The target is the addiction module antidote protein, HigA family, from Mycobacteriales.

Target sequence: MATSGTREPIHPGFVLRTEFLEPLGITAYALGRAIGVDLRRVYAIVKEERTISVDTGLRLSRALGVDQMYWINLQARYDAQVAAEELTDELNSIECLIAK

Starting nanobody and first reference, numbered sequentially: QVQLVEYGGGSVQAGGYLRLSCVASGSVSGLINIGWYRQAPGKERELVASILSSGITIYADSVKGRFTISRDNAKNTVYLQMNSLKPEDTAVYYCAALSSSGGLSYYWGQGTQVTVSS

Predicted structure:
């Protein structure tokens, strides 16, 4: 589990599982039925193995009563963290065109 | 970097009440969720209550109707009012925040002990 100062990105599935499903007693099965998403996709998200697509994110936001961009923004933040770590050397080689 | 400091822990008799405070400082503009987790000896840390930047609240089933989370945005402070306390509520309570400041991360306070005696 990521903590203060850790470099491991927090996958949105961790947030879904620990802050919504577990505290509320909602099973992955019940969630999949409520949002019309295949159970295997829901399990994969909860296991932090799968991206939350925009479509799934909108369905989750509706079912869990959060703003429509909630899951979309978490996924985007996660993806950016992972990509930035993989691209560190390439990104560091890019000169900022505006700072002059 | 977000710093979280908990206040308000202590010992009370069953049926009593306590109010916890969590003061957030540092890069608070990126806070997404802030709330309370607890860990009793020999158990895994579990969510107690959380409040989202939108104002939506989430409560674990074990505390619904007894605990209330609230927020004062001007003070960057989140409160947990704990009523009708039971010995089972005995744990270290941690303030925790999900933040996008400097990457998507959880930040944790040092914890405050709550002890409920029968």
């Amino acid at each position: 589990m990521a903590t203060s100062g850790t470099r491991e990105p927090i996958h949105p599935g961790f947030v879904l599982r620990t802050e919504f499903l577990e505290p509320l007693g909602i099973t992955a099965y019940a969630l999949g039925r409520a949002i019309g998403v295949d159970l295997r996709r829901v399990y994969a998200i909860v296991k932090e193995e799968r991206t939350i697509s925009v479509d799934t994110g909108l369905r989750l936001s509706r079912a869990l009563g959060v703003d429509q961009m909630y899951w979309i923004n978490l996924q985007a933040r996660y993806d950016a963290q992972v990509a930035a770590e993989e691209l560190t050397d390439e990104l560091n080689s890019i000169e900022c065109l505006i700072a002059k | 970097q977000v710093q979280l400091v908990e206040y308000g822990g202590g010992s009370v008799q069953a049926g009593g009440y306590l109010r916890l405070s969590c003061v957030a400082s540092g890069s608070v503009s990126g806070l997404i969720n802030i709330g309370w987790y607890r860990q009793a000896p020999g158990k895994e840390r579990e969510l107690v209550a959380s409040i989202l930047s939108s104002g939506i609240t989430i409560y674990a089933d074990s505390v619904k109707g007894r605990f209330t989370i609230s927020r004062d945005n001007a003070k960057n402070t989140v409160y947990l009012q704990m009523n009708s306390l039971k010995p089972e509520d005995t744990a270290v309570y941690y303030c925790a925040a999900l933040s996008s400041s400097g990457g998507l991360s959880y930040y944790w306070g040092q914890g405050t002990q709550v002890t409920v005696s029968s």

All structures and binding effects here are computed predictions, not measurements.

## Mutant 1

Problem: What does N33S+I56V+L104F+Y106S do to predicted binding?

Solution: It weakens it greatly. In the reference, binder N33 and Y106 hydrogen-bond to target E19, I56 touches target V66, and L104 rests against target I10, L74 and R77. The mutant has no reliable pose, and no single swap can be blamed.

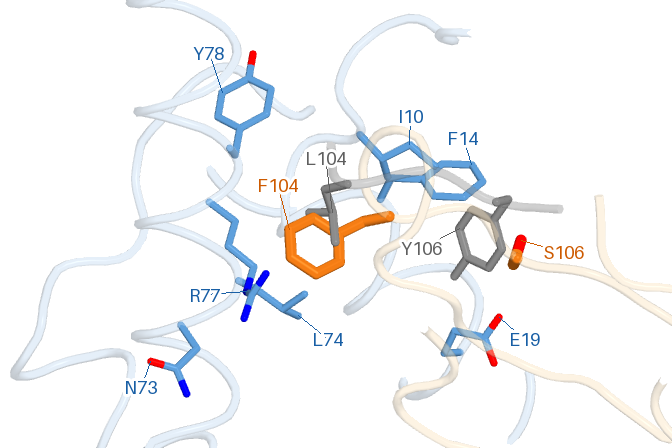
L104F+Y106S near target I10, F14, E19, L74 and R77, with old side chains gray, new ones orange and target residues blue. Dashes in these pictures mark polar contacts in a single prediction; only those that persist from model to model count as bonds in the text.

## Mutant 2

Problem: With L104V alone, would predicted binding get stronger?

Solution: No, it would weaken sharply, leaving no dependable pose. Valine is shorter and branches nearer the backbone, so in this background it may fit poorly against target I10, L74 and R77.

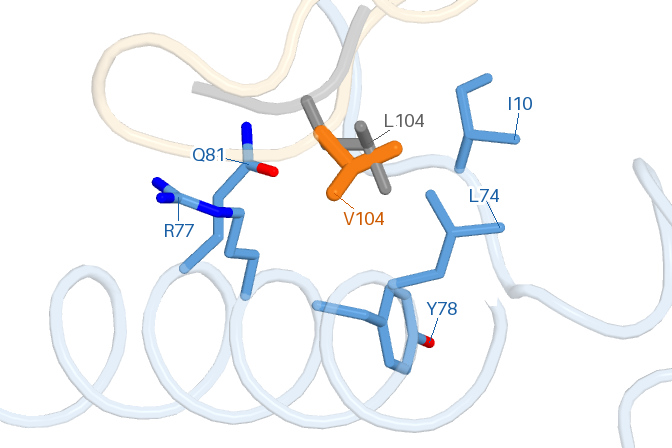
L104V near target I10, L74, R77, Y78 and Q81.

## Mutant 3

Problem: If we make S54G, do we lose predicted affinity?

Solution: Yes, it falls. Neither residue touches the target steadily, and binder W108 even gains contact with target A2. The contacts do not explain the loss; glycine may loosen CDR2.

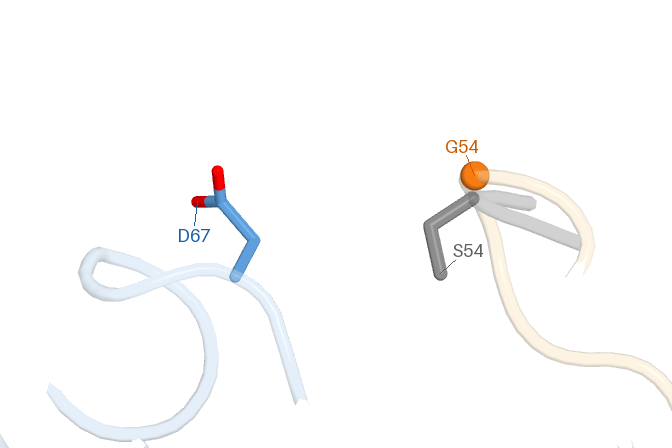
S54G near target D67.

## Mutant 4

Problem: Determine whether L52F retains, exceeds or falls short of the reference's predicted binding.

Solution: It falls far short. Binder L52 lies against target V66 and Y70, whereas the mutant finds no convincing pose. A rigid aromatic ring is probably too bulky for this hydrophobic patch.

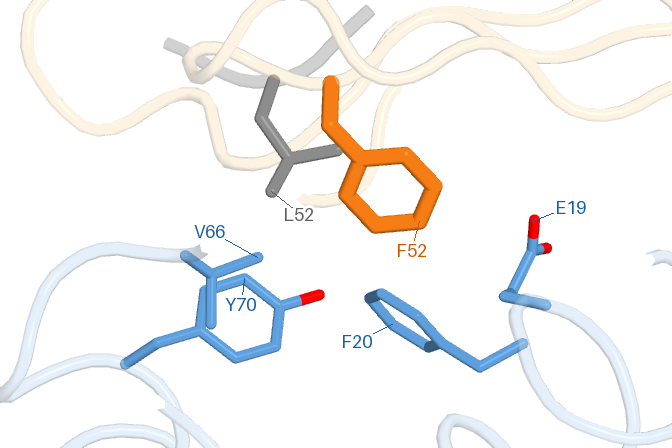
L52F near target E19, F20, V66 and Y70.

## Mutant 5

Problem: How does S54D affect predicted binding?

Solution: It strengthens it, and this mutant becomes the reference. Serine had no steady partner, while aspartate sits near the like-charged target D67. The pose shifts, and binder I58 leaves target L24. These contacts do not account for the gain.

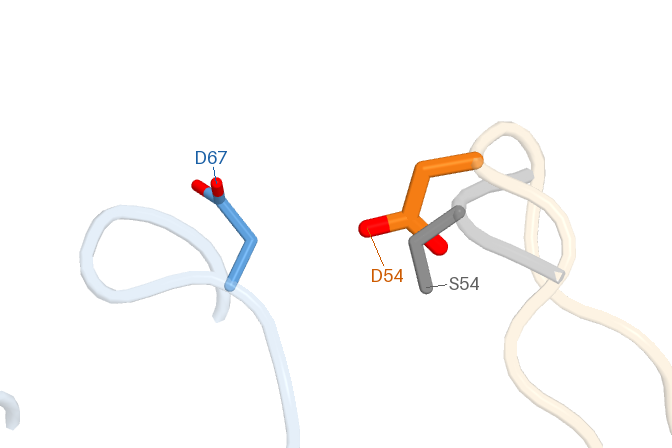
S54D near target D67.

## Mutant 6

Problem: If the binder carried L104I, would we expect tighter binding?

Solution: No, predicted binding would be much weaker. Isoleucine keeps leucine's contact with target I10 and backbone hydrogen bonds to target I10 and Q81, and adds target L74 and R77 as the pose shifts. The contacts offer no explanation for the drop.

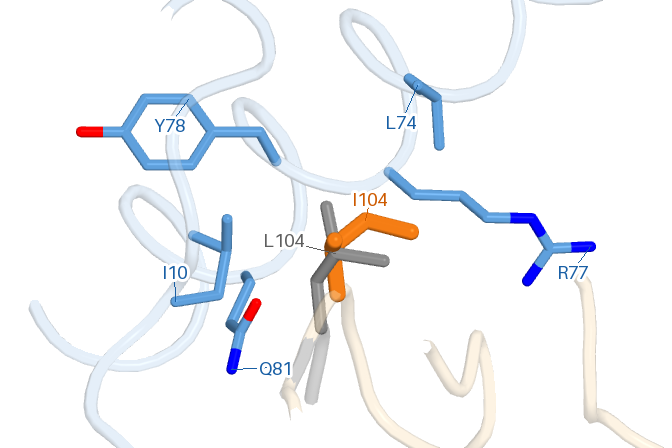
L104I near target I10, L74, R77, Y78 and Q81.

## Mutant 7

Problem: Does I58V cost us predicted affinity?

Solution: No, it is about the same. Both side chains rest on target F20, so the extra methyl group seems dispensable. The reference keeps I58.

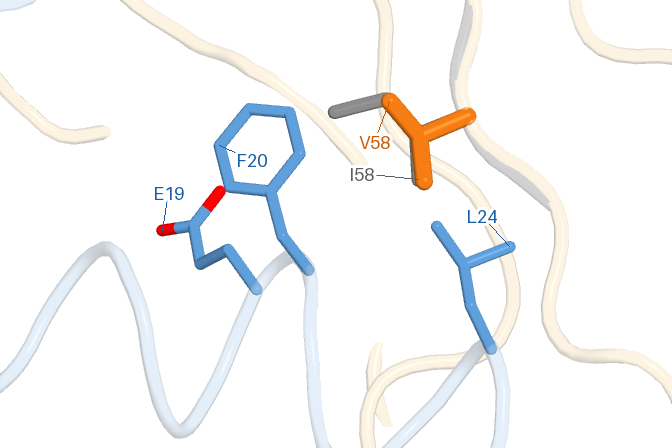
I58V near target E19, F20 and L24.

## Mutant 8

Problem: Determine whether S105Y matches, beats or trails the reference in predicted binding.

Solution: It beats it and becomes the reference. Serine only grazes target R7, E8 and I10. In a shifted pose, tyrosine lies along target R7, E8 and P9 and hydrogen-bonds to the R7 backbone and Q81. Its broad ring and hydroxyl probably suit this partly polar loop.

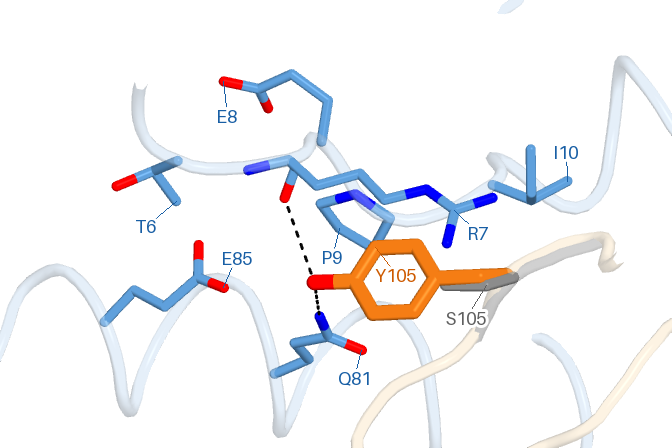
S105Y near target R7, E8, P9, I10 and Q81.

## Mutant 9

Problem: What does S100L do to modelled binding?

Solution: It weakens it. Serine hydrogen-bonds to target R77; leucine bonds to it through the backbone and also touches target N73 and L74. Among other changes, binder L98 loses target I10, and binder Y105 loses its bond to target R7. The added bulk may disturb CDR3.

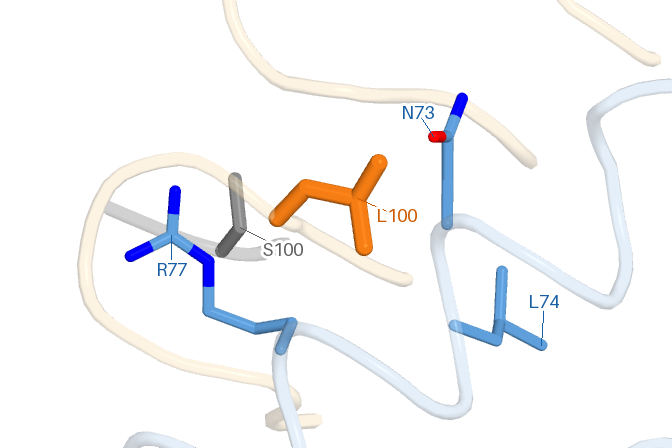
S100L near target N73, L74 and R77.

## Mutant 10

Problem: Would N33S alone strengthen predicted binding?

Solution: No, it would stay about level. Binder N33 hydrogen-bonds to target E19 and Y70, while serine just brushes E19, and binder S50 loses its E19 bond too. These bonds appear expendable, but the reference keeps N33.

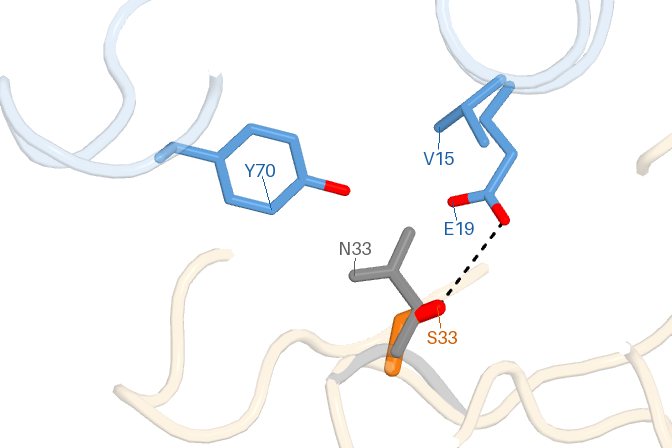
N33S near target V15, E19 and Y70.

## Mutant 11

Problem: If we make G103H, does predicted affinity suffer?

Solution: Yes, severely. Histidine presses on target Q81, which glycine hardly reaches, but binder N33 and S50 lose their bonds to target E19, and binder L98 leaves target I10. The loop may need glycine's small size or flexibility.

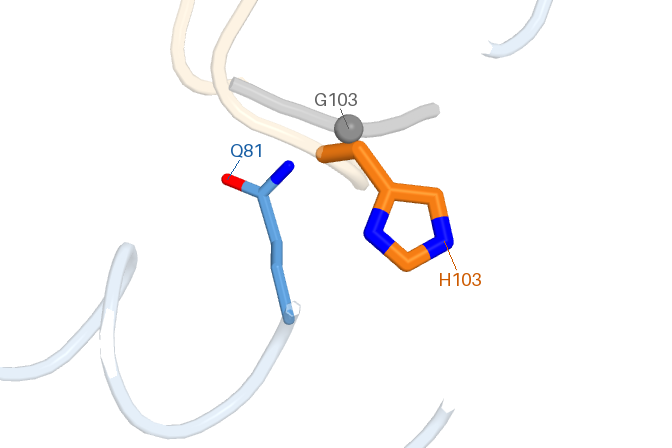
G103H near target Q81.

## Mutant 12

Problem: Determine whether I32T+Y105L+Y106N+Y107P retains, exceeds or falls short of the reference's modelled binding.

Solution: It falls far short, with no trustworthy pose. In the reference, binder I32 touches target Y70, Y105 covers the target's R7 loop, Y106 meets target I10, F14 and E19, and Y107 has no steady partner. Losing the interface rings is a plausible cause, though the swaps cannot be separated.

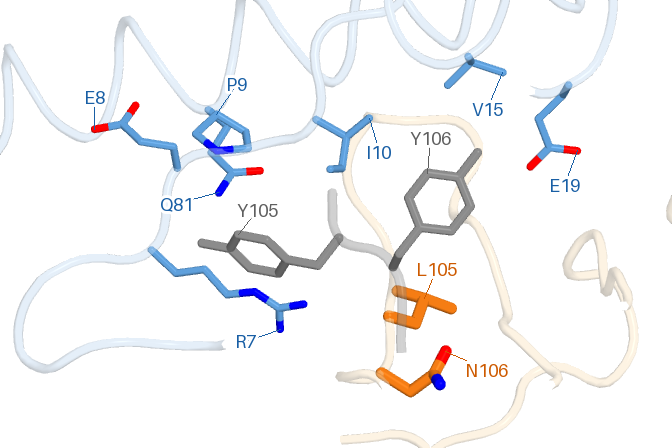
Y105L+Y106N laid onto the reference pose, near target R7, P9, I10, E19 and Q81.

## Mutant 13

Problem: How does predicted binding respond to S100D?

Solution: It holds steady, and the reference stands. A salt bridge to target R77 replaces serine's hydrogen bond, while binder Y106 loses its packing against target E19. The two changes may offset each other.

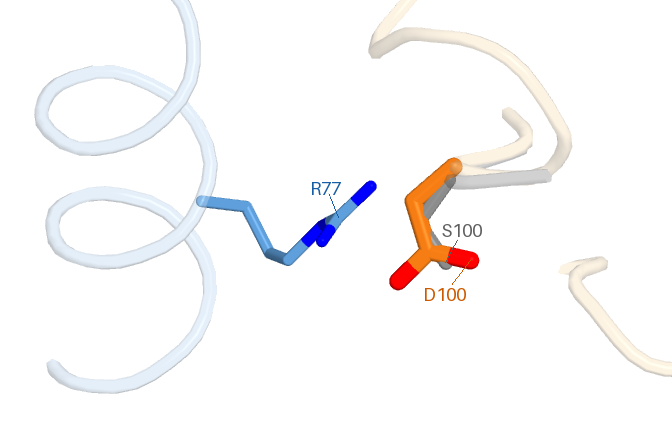
S100D near target R77.

## Mutant 14

Problem: If the binder carried N33S+Y59I+S100D+L104V, would predicted binding get stronger?

Solution: Yes, it would, making this the reference. Binder S33 hydrogen-bonds to target E19, D100 forms a salt bridge with target R77, and I59, like the tyrosine before it, only skims target L24. Binder V104 trades leucine's contacts with target I10, L74 and Y78 for R77, keeping its backbone bond to Q81.

No swap earns the credit alone. N33S and S100D were neutral singly, Y59I is never isolated, and L104V was very damaging in the starting design. Valine's effect therefore seems to depend on its surroundings.

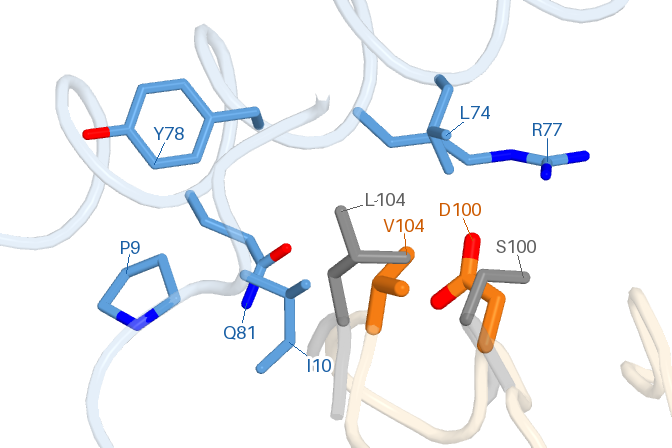
L104V+S100D near target I10, L74, R77, Y78 and Q81.

## Mutant 15

Problem: If we make S33R, do we give up predicted affinity?

Solution: Yes, it drops, although a salt bridge to target E19 replaces serine's hydrogen bond. Serine and asparagine both serve here, so arginine may simply be too long for the space.

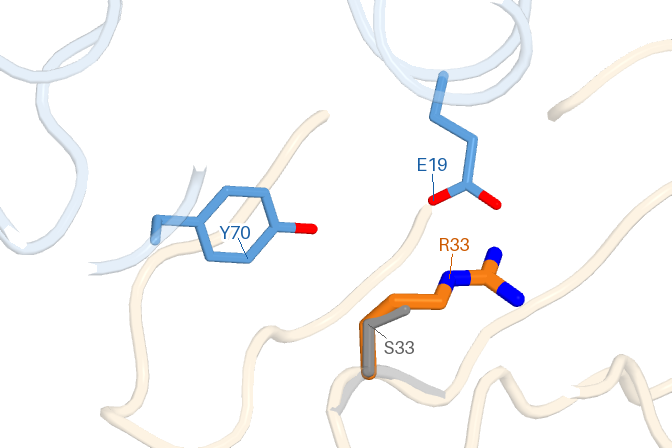
S33R near target E19 and Y70.

## Mutant 16

Problem: Determine where I56A+V104F+Y105T+Y106S stands against the reference in predicted binding.

Solution: It falls far below and docks differently. Binder A56 leaves target V66, F104 moves from target R77 to F14, and T105 and S106 hold none of the tyrosines' contacts. Losing those rings may unseat CDR3, but the other swaps could contribute.

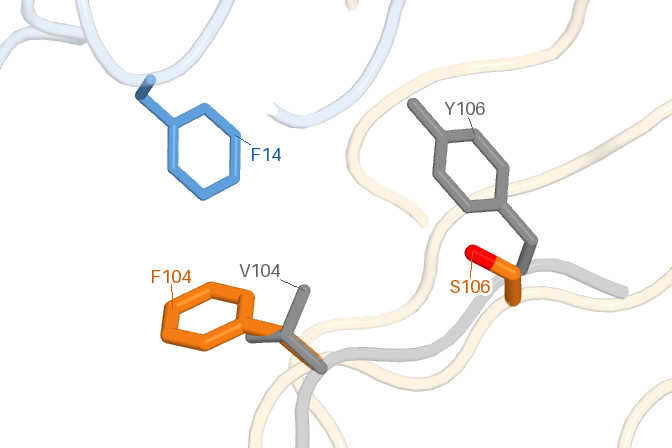
Y106S+V104F near target F14, with the old binder laid onto the new pose.

## Mutant 17

Problem: What does T57L+D100I+V104L+Y105D do to predicted binding?

Solution: It weakens it. Binder position 57 still has no steady partner, and L104 settles against target I10, P12 and L74. Binder I100 touches target R77 without a salt bridge, D105 loses target R7, and binder S33 and Y106 lose bonds to target E19 and R7, respectively. These losses may outweigh the new packing.

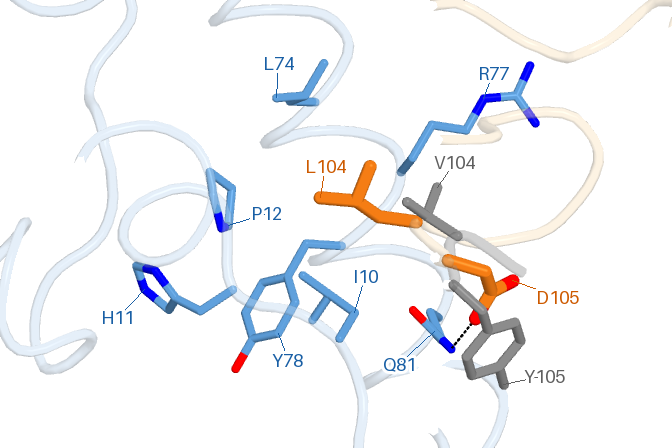
V104L+Y105D near target I10, P12, L74, R77 and Q81.

## What the target wants

The best design is mutant 14, carrying N33S+S54D+Y59I+S100D+L104V+S105Y and predicted to bind far better than the start.

Final sequence: QVQLVEYGGGSVQAGGYLRLSCVASGSVSGLISIGWYRQAPGKERELVASILSDGITIIADSVKGRFTISRDNAKNTVYLQMNSLKPEDTAVYYCAALSDSGGVYYYWGQGTQVTVSS

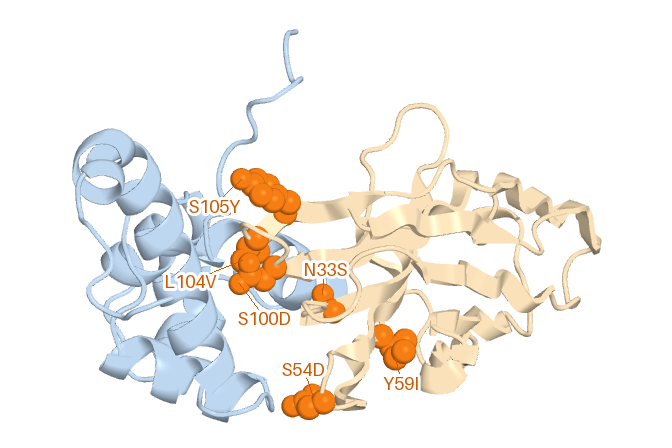
The final complex, with the target pale blue, the binder pale orange and side chains that differ from the start as orange spheres.

The predictions favor tyrosine at binder 105, against target R7, and at 106, against target I10, F14 and E19, although 106 is never swapped alone. They favor small polar residues facing the target's charges: serine or asparagine at 33 for E19, and serine or aspartate at 100 for R77. Aspartate is preferred at 54, for unclear reasons.

Aliphatic side chains supply much of the remaining modelled interface: binder I32, L52 and I56 on target Y70 and V66, isoleucine or valine at 58 on target F20, and binder L98 on target V15. Framework L47, A60 and D61 meet target P23. Binder 104 suits leucine, or valine in the final background, with its backbone bonded to target Q81.

The predictions argue against extra bulk at binder 33, 52, 100 and 103, glycine at 54, isoleucine at 104, and combinations that remove the tyrosines at 105 or 106.